The starting design is a 119-residue nanobody (VHH) modelled against a pyrimidine/purine nucleoside phosphorylase from Acidithiobacillus. All the structures and binding effects described here are computed, not measured.

Target sequence: MAPDQQVPATALGKSSRISLDGRRSERSVILADGSMHSLTLLHPGVYTLSSEVAETIRVLSGMAYYHAEGANDVQELHAGDSMVIPANQSYRLEVMEPLDYLLSS

Starting nanobody: EVQLVESGGGLVQAGGSLRLSCAASGFTFGVYEDGWYRQAPGKQRVVVASITMFGTTKYANSVKGRFTISRDNAKNTVYLQMNSLKPEDTAVYYCARTVYGPDGKVTSWGQGTQVTVSS

Co-folded model of the target and the binder:
């Protein structure tokens, strides 16, 4: 596997959490820099989501449309993109290709 | 394999309206996004509007506020409502479906329908 297709990590949780009727799986990971994330796979589909805390999403693979409630335009998320989703922001995530991403708060 | 058939093109005076239809038939396996594209003489084919199977729409800046893409899932049909038409909207309009599959994205095209806007 080419180096640009890998993220160095030192630990991962032994089990995953499944939610959204089987469409989302999450697993804890510790990256090589010591940071803690949730490694998440989200299946193709449409989701309305929010969080009480701000979250940083870092897309590793796949493609989705992100639409914050109240925004005029959608934002495309591709592999390599990163963004902060504000606390209490309701948003629609429309997954076109299976979305692998790191989530931290 | 999906088959796309456009209809609704024609000649219209500037300021007028047309509604294009794209009937999709055949099997589509996977997530897809439908779009309207246009090609004016001597120019590249460019996207005008798109809509995903889940309802997310996008528009080219030149048509925002004037054109509306929509879909009727029961009829497997995508529409382009074109209002306030201008001579620069004159082009062959194509319907396309892009499918996200295991071998990457694959786009199927309709035959095209001519739209001519007279001054």
């Amino acid at each position: 596997m080419a180096p640009d297709q890998q993220v160095p990590a030192t630990a991962l949780g032994k089990s995953s959490r499944i939610s959204l009727d089987g469409r989302r799986s999450e697993r804890s990971v510790i990256l090589a820099d010591g940071s803690m994330h949730s490694l998440t796979l989200l299946h193709p589909g449409v989701y309305t989501l929010s969080s009480e805390v701000a979250e940083t999403i870092r897309v590793l693979s796949g493609m989705a449309y992100y639409h914050a409630e109240g925004a005029n335009d959608v934002q495309e998320l591709h592999a390599g993109d990163s963004m902060v989703i504000p606390a209490n922001q309701s948003y629609r995530l429309e997954v076109m290709e299976p979305l692998d991403y790191l989530l931290s708060s | 394999e999906v088959q796309l058939v456009e209809s609704g093109g024609g000649l219209v005076q500037a300021g007028g309206s047309l509604r294009l239809s794209c009937a999709a038939s055949g099997f589509t396996f996977g997530v897809y996004e439908d779009g309207w594209y246009r090609q004016a003489p001597g120019k590249q084919r460019v996207v005008v509007a798109s809509i995903t199977m889940f309802g997310t729409t996008k528009y080219a800046n030149s048509v925002k506020g004037r054109f509306t893409i929509s879909r009727d899932n029961a009829k497997n049909t995508v529409y382009l409502q074109m209002n306030s038409l201008k001579p620069e909207d004159t082009a062959v309009y194509y319907c396309a479906r892009t499918v996200y599959g295991p071998d990457g994205k694959v786009t199927s095209w309709g035959q095209g329908t001519q739209v001519t806007v007279s001054s």

Residues are numbered sequentially along each chain, not by an antibody scheme. The nanobody leans mostly on its CDR2 loop. There, T52 rests against target Y65, E94 and M96 and hydrogen-bonds to E94. Binder F54 lies against target G45, E94 and M96, with a backbone hydrogen bond to R92. Binder T56 touches target V74 and hydrogen-bonds to R92 and E94, while binder K58 lies along target Y65 and V74 and forms a salt bridge with E76.

From CDR1, V31 meets target M96, and E33 rests on and hydrogen-bonds to target Y65. From CDR3, Y100 covers target M96 and E97. Each mutant is compared with the parent sequence, meaning the best design up to that point.

Mutant T56R is predicted to lower affinity. Threonine touches target V74 and hydrogen-bonds to R92 and E94, whereas the arginine version cannot be placed reliably on the target. A long, positive side chain probably fits poorly here, especially beside the target's own R92.

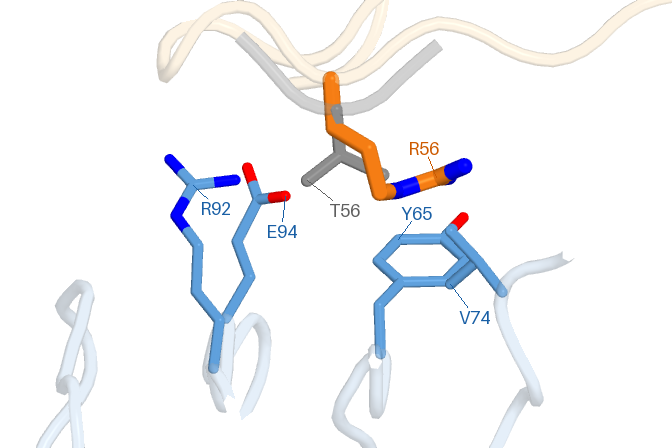
T56R, with the old side chain in gray, the new one in orange, and target Y65, V74, R92 and E94 in blue. Throughout, dashed lines are the polar contacts of just the one model drawn; the text counts only contacts that most of the models share.

For G55D, the computed verdict is destabilizing for binding. This CDR2 glycine has no consistent target contact, and the mutant's binding position is uncertain, so contacts offer no explanation. The added negative charge may be unwelcome in a loop that sits near target E94.

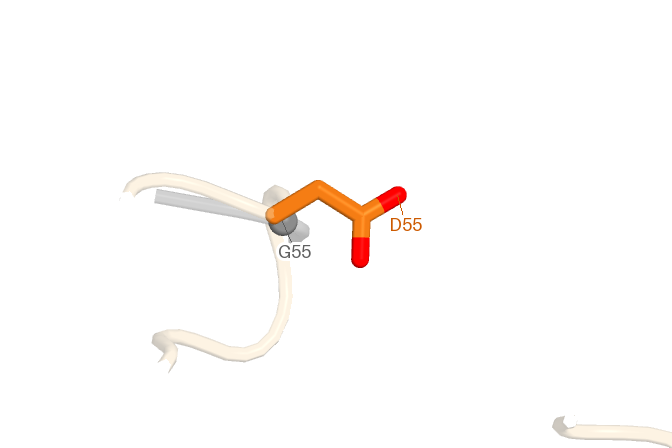
G55D laid onto the parent's pose, with no target residue close enough to draw.

With F54Y, predicted affinity slips. Phenylalanine lies against target G45, E94 and M96, but adding a hydroxyl leaves the nanobody without a convincing placement. The site may not accommodate the extra length or polarity.

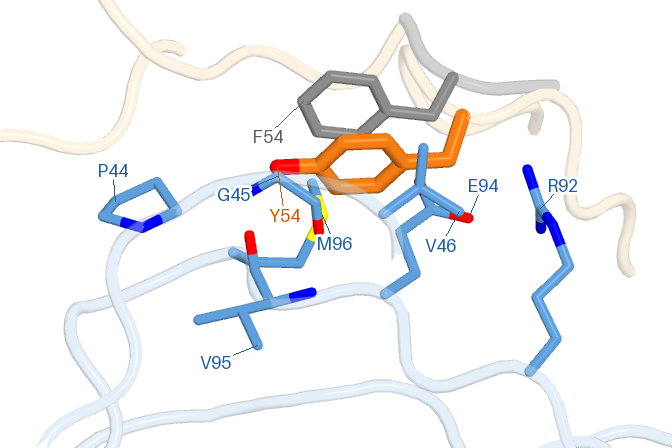
F54Y laid onto the parent's pose, among target residues including G45, R92, E94 and M96.

Mutant G55Y is predicted to roughly preserve affinity, and the parent sequence keeps its glycine. Neither residue makes lasting contact with the target. Position 55 apparently has room for a large ring, suggesting that aspartate's problem is charge rather than size.

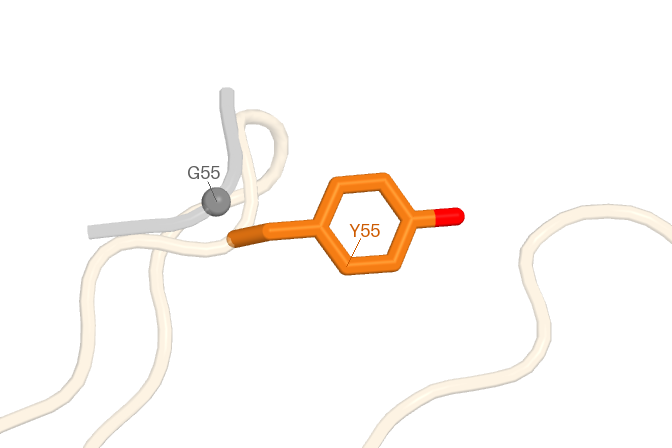
G55Y, with no target residue close enough to draw.

For F54L, the computed verdict is strongly stabilizing for binding, and this mutant becomes the parent sequence. The nanobody shifts on the target. Where phenylalanine meets target G45, E94 and M96, leucine nestles against V46, H67, R92 and E94, and the backbone hydrogen bond moves from R92 to E94. Binder M53 gains its own backbone bond to target E94, and binder V31 reaches target G45.

In exchange, binder E33 loses its hydrogen bond to target Y65, and binder T52 and T56 lose touch with target M96 and V74, respectively. A smaller, branched hydrophobic side chain plausibly fits where a flat ring cannot, letting CDR2 settle against the target strand that carries E94.

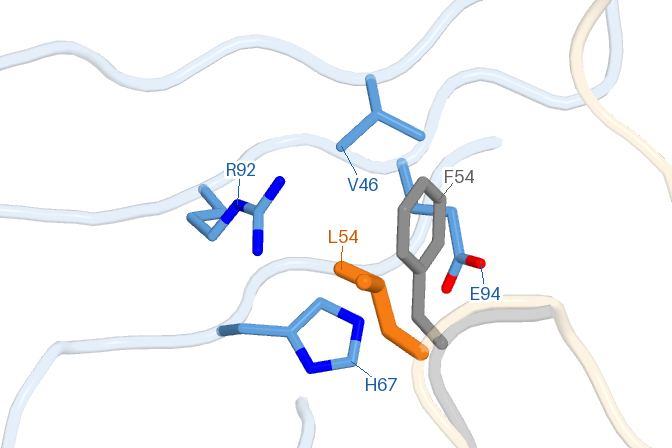
F54L with the old binder laid onto the new pose, beside target V46, H67, R92 and E94.

With T56S, modelled affinity drops. In the shifted pose, threonine rests on target Y65, while serine touches both Y65 and V74, so the contacts alone do not account for the loss. Threonine's methyl group may matter for burying nonpolar surface or for shaping the loop.

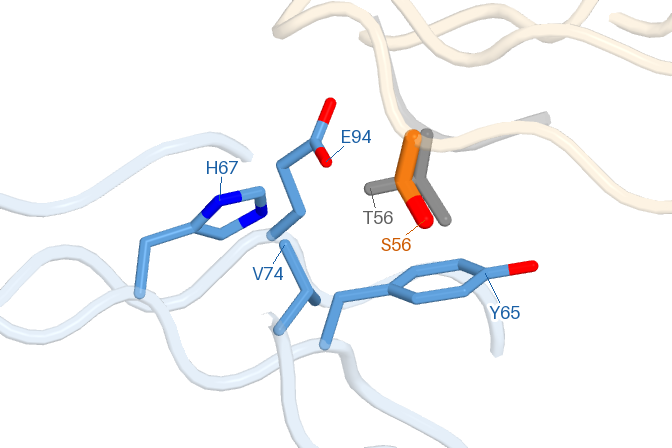
T56S beside target Y65, H67, V74 and E94.

Mutant L54R is predicted to lower affinity sharply. Leucine's fit among target V46, H67, R92 and E94 gives way to a complex with no dependable arrangement. Although E94 offers an opposite charge, arginine is probably too long and polar for this spot, and target R92 could repel it.

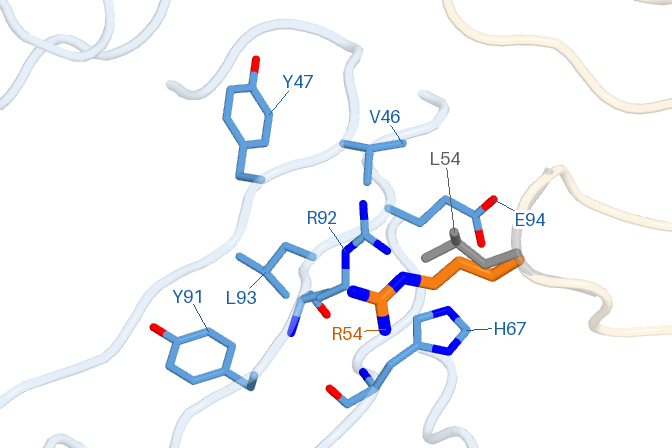
L54R laid onto the parent's pose, among target residues including V46, H67, R92 and E94.

The prediction for G101Y comes out as stabilizing for binding, and the mutation joins F54L in the parent sequence. Like glycine, this CDR3 tyrosine only grazes target P44 and P98. The new contacts come from its neighbours: binder Y100 now rests on target P44, and binder P102 on target H43 and P44. Replacing a flexible glycine may steady CDR3 in a shape that suits this target loop.

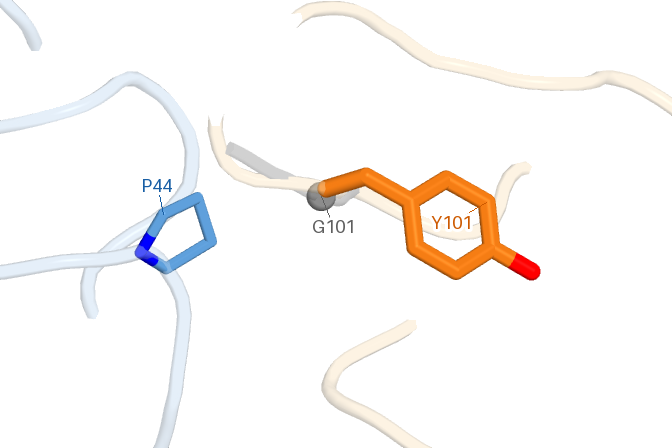
G101Y beside target P44.

With Y32N, expected affinity slips. Both residues merely brush target M96, so direct contact does not explain the change. The aromatic ring may help support CDR1 within the nanobody itself.

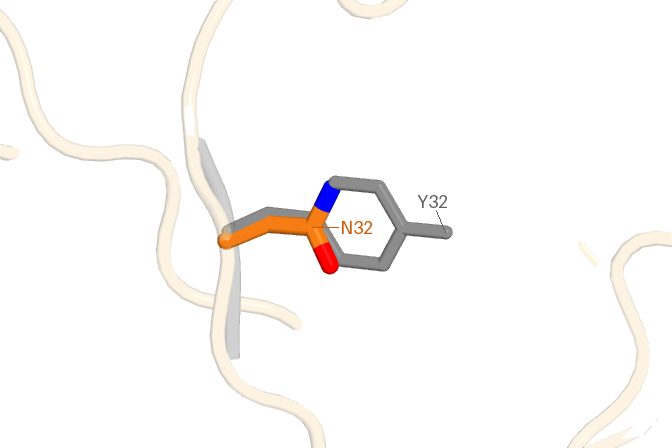
Y32N, with no target residue close enough to draw.

Mutant L54Q is predicted to bind far more weakly. Leucine sits against target V46, H67, R92 and E94, but with glutamine no clear binding mode emerges. Glutamine is uncharged and not very different in size, which points to the loss of hydrophobic character as a likely cause.

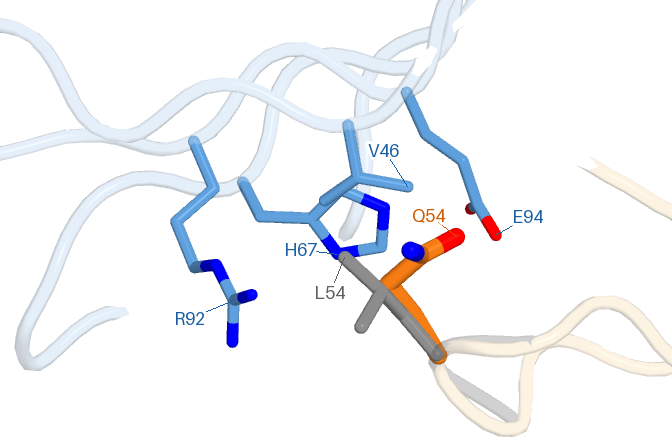
L54Q laid onto the parent's pose, beside target V46, H67, R92 and E94.

For Y100L, the computed verdict is destabilizing for binding. Tyrosine spans target P44 and M96, while leucine keeps only M96. Contacts around that methionine also rearrange, with binder E33 and T52 arriving and V31 leaving. Aromatic rings often stack well on proline, and leucine probably lacks the reach and flat face to do that job.

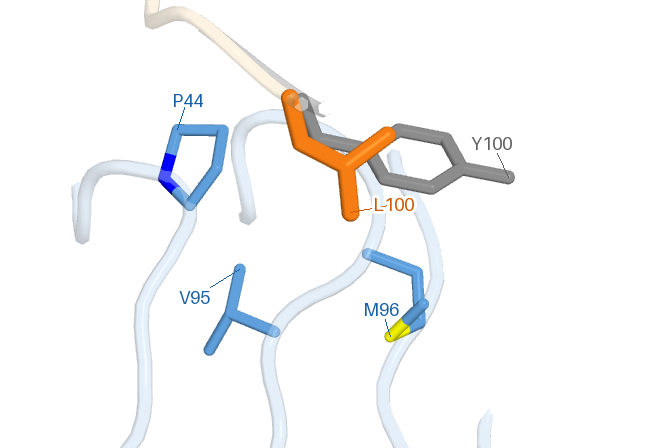
Y100L beside target P44, V95 and M96.

With T56V, predicted affinity climbs, and the mutation is carried into the parent sequence. Valine keeps threonine's contact with target Y65 and adds V74. It has nearly the same branched shape, with a methyl in place of the hydroxyl. Serine touches those same residues yet fares worse than threonine, so the benefit likely comes from presenting more nonpolar surface to this hydrophobic patch.

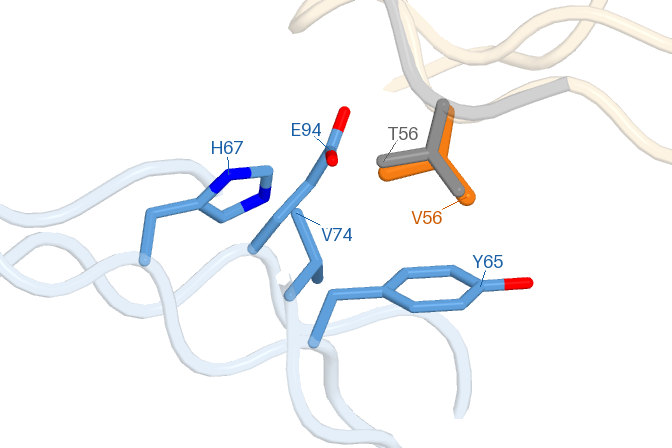
T56V beside target Y65, H67, V74 and E94.

Mutant Y101F is predicted to leave affinity about the same, so tyrosine stays. Phenylalanine still brushes target P44 and gives up only a faint touch on P98. The tyrosine hydroxyl appears to contribute little.

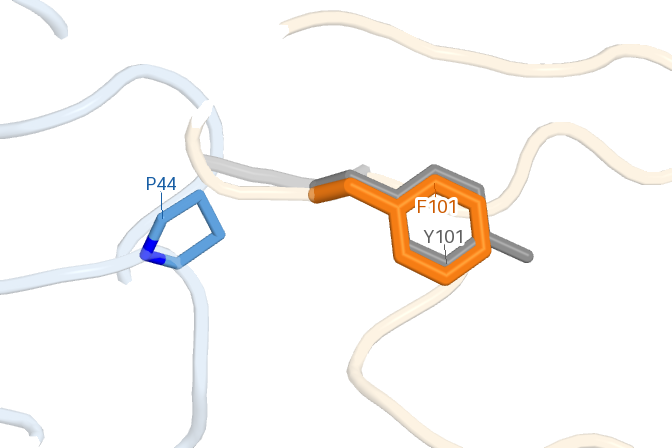
Y101F beside target P44.

The prediction for K58D is strongly destabilizing for binding. In the parent sequence, lysine lies along target Y65, hydrogen-bonds to it and forms a salt bridge with E76. With aspartate, the nanobody has no well-defined position. The short acidic side chain probably forfeits those interactions and may also repel target E76.

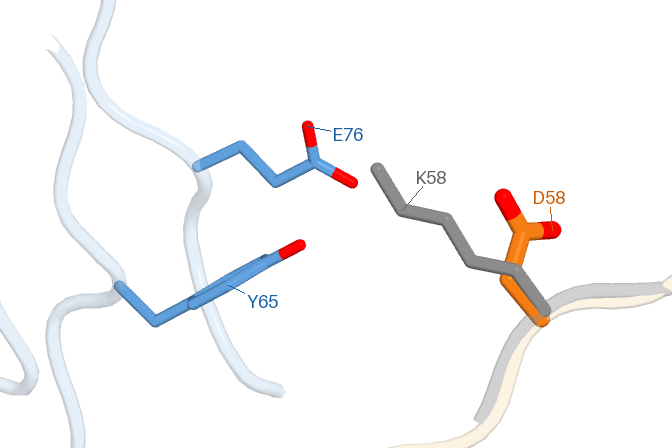
K58D laid onto the parent's pose, beside target Y65 and E76.

With T52Y, modelled affinity falls steeply. Threonine fits against target Y65 and E94 and hydrogen-bonds to E94. Tyrosine keeps Y65 and reaches target M96, but loses its hold on E94. Its hydroxyl sits much farther from the backbone, so it likely cannot stand in for threonine's, and the ring may crowd the interface.

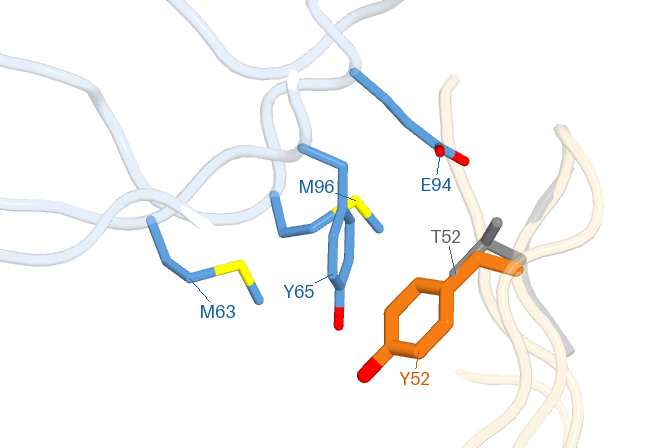
T52Y beside target M63, Y65, E94 and M96.

Mutant Y101T is predicted to roughly preserve affinity, leaving the parent sequence unchanged. Tyrosine skims target P44 and P98, and threonine skims only P44. That tyrosine, phenylalanine and threonine perform alike supports the idea that replacing glycine matters more here than supplying a ring.

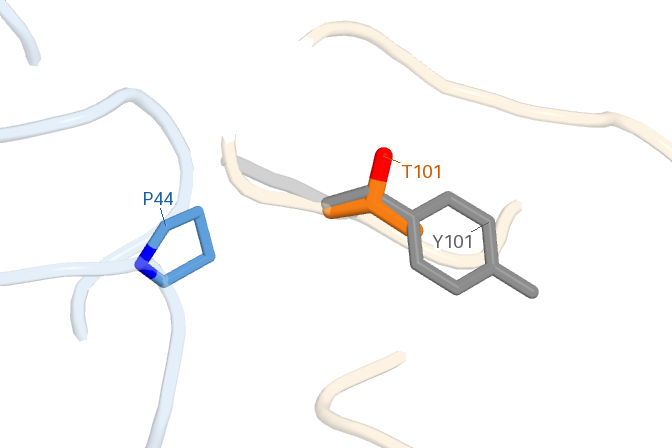
Y101T beside target P44.

For L54E, the computed verdict is strongly destabilizing for binding. Leucine's seat among target V46, H67, R92 and E94 is replaced by an uncertain placement. Glutamate would bring a negative charge close to E94, but since arginine and glutamine also fare badly, the simplest reading is that this site disfavors polar side chains whatever their charge.

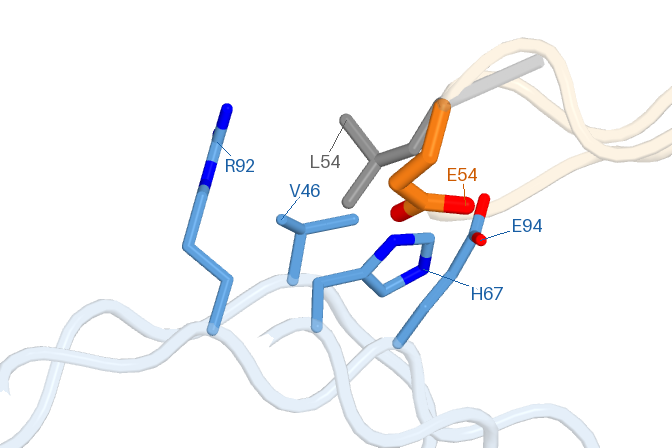
L54E laid onto the parent's pose, beside target V46, H67, R92 and E94.

The top-ranked design in the series carries F54L, T56V and G101Y. It is predicted to bind far better than the starting nanobody, and its interface is modelled with confidence.

Final nanobody: EVQLVESGGGLVQAGGSLRLSCAASGFTFGVYEDGWYRQAPGKQRVVVASITMLGVTKYANSVKGRFTISRDNAKNTVYLQMNSLKPEDTAVYYCARTVYYPDGKVTSWGQGTQVTVSS

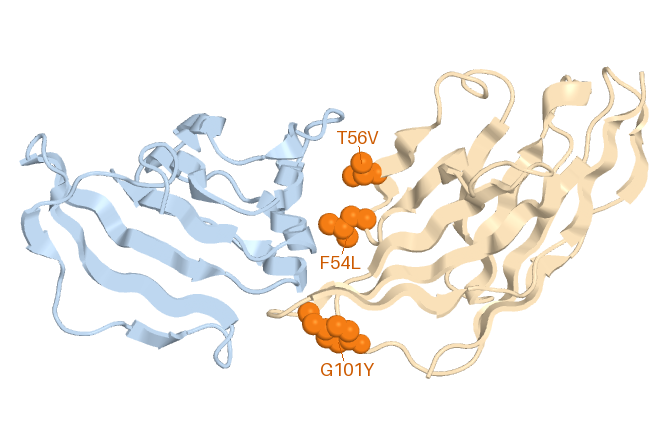
The whole final complex, with the target in pale blue, the binder in pale orange, and the side chains that differ from the start as orange spheres.

For this target, the predictions favor a binder that sets CDR2 against the strands carrying Y65 and E94. Binder position 54 does best with a branched hydrophobic residue, leucine, tucked among target V46, H67, R92 and E94. Around it, binder M53 and L54 itself make backbone hydrogen bonds to target E94, and the small, polar T52 bonds to the same residue. Position 56 prefers nonpolar valine against target Y65 and V74, and position 58 suits a long, positive lysine that can lie along target Y65 and pair with E76.

Nearby, the favored design covers target P44 and M96 with binder V31 and the aromatic Y100, while binder P102 meets target H43 and P44. Position 101 appears to benefit from having a side chain, with tyrosine, phenylalanine and threonine serving about equally.

The predictions argue most strongly against a polar or charged residue at binder position 54, a bulky ring at 52 and an acid at 58. They also disfavor aromatic rings at 54, aspartate at 55, serine or arginine at 56, and trading the tyrosines at 32 and 100 for asparagine and leucine, respectively.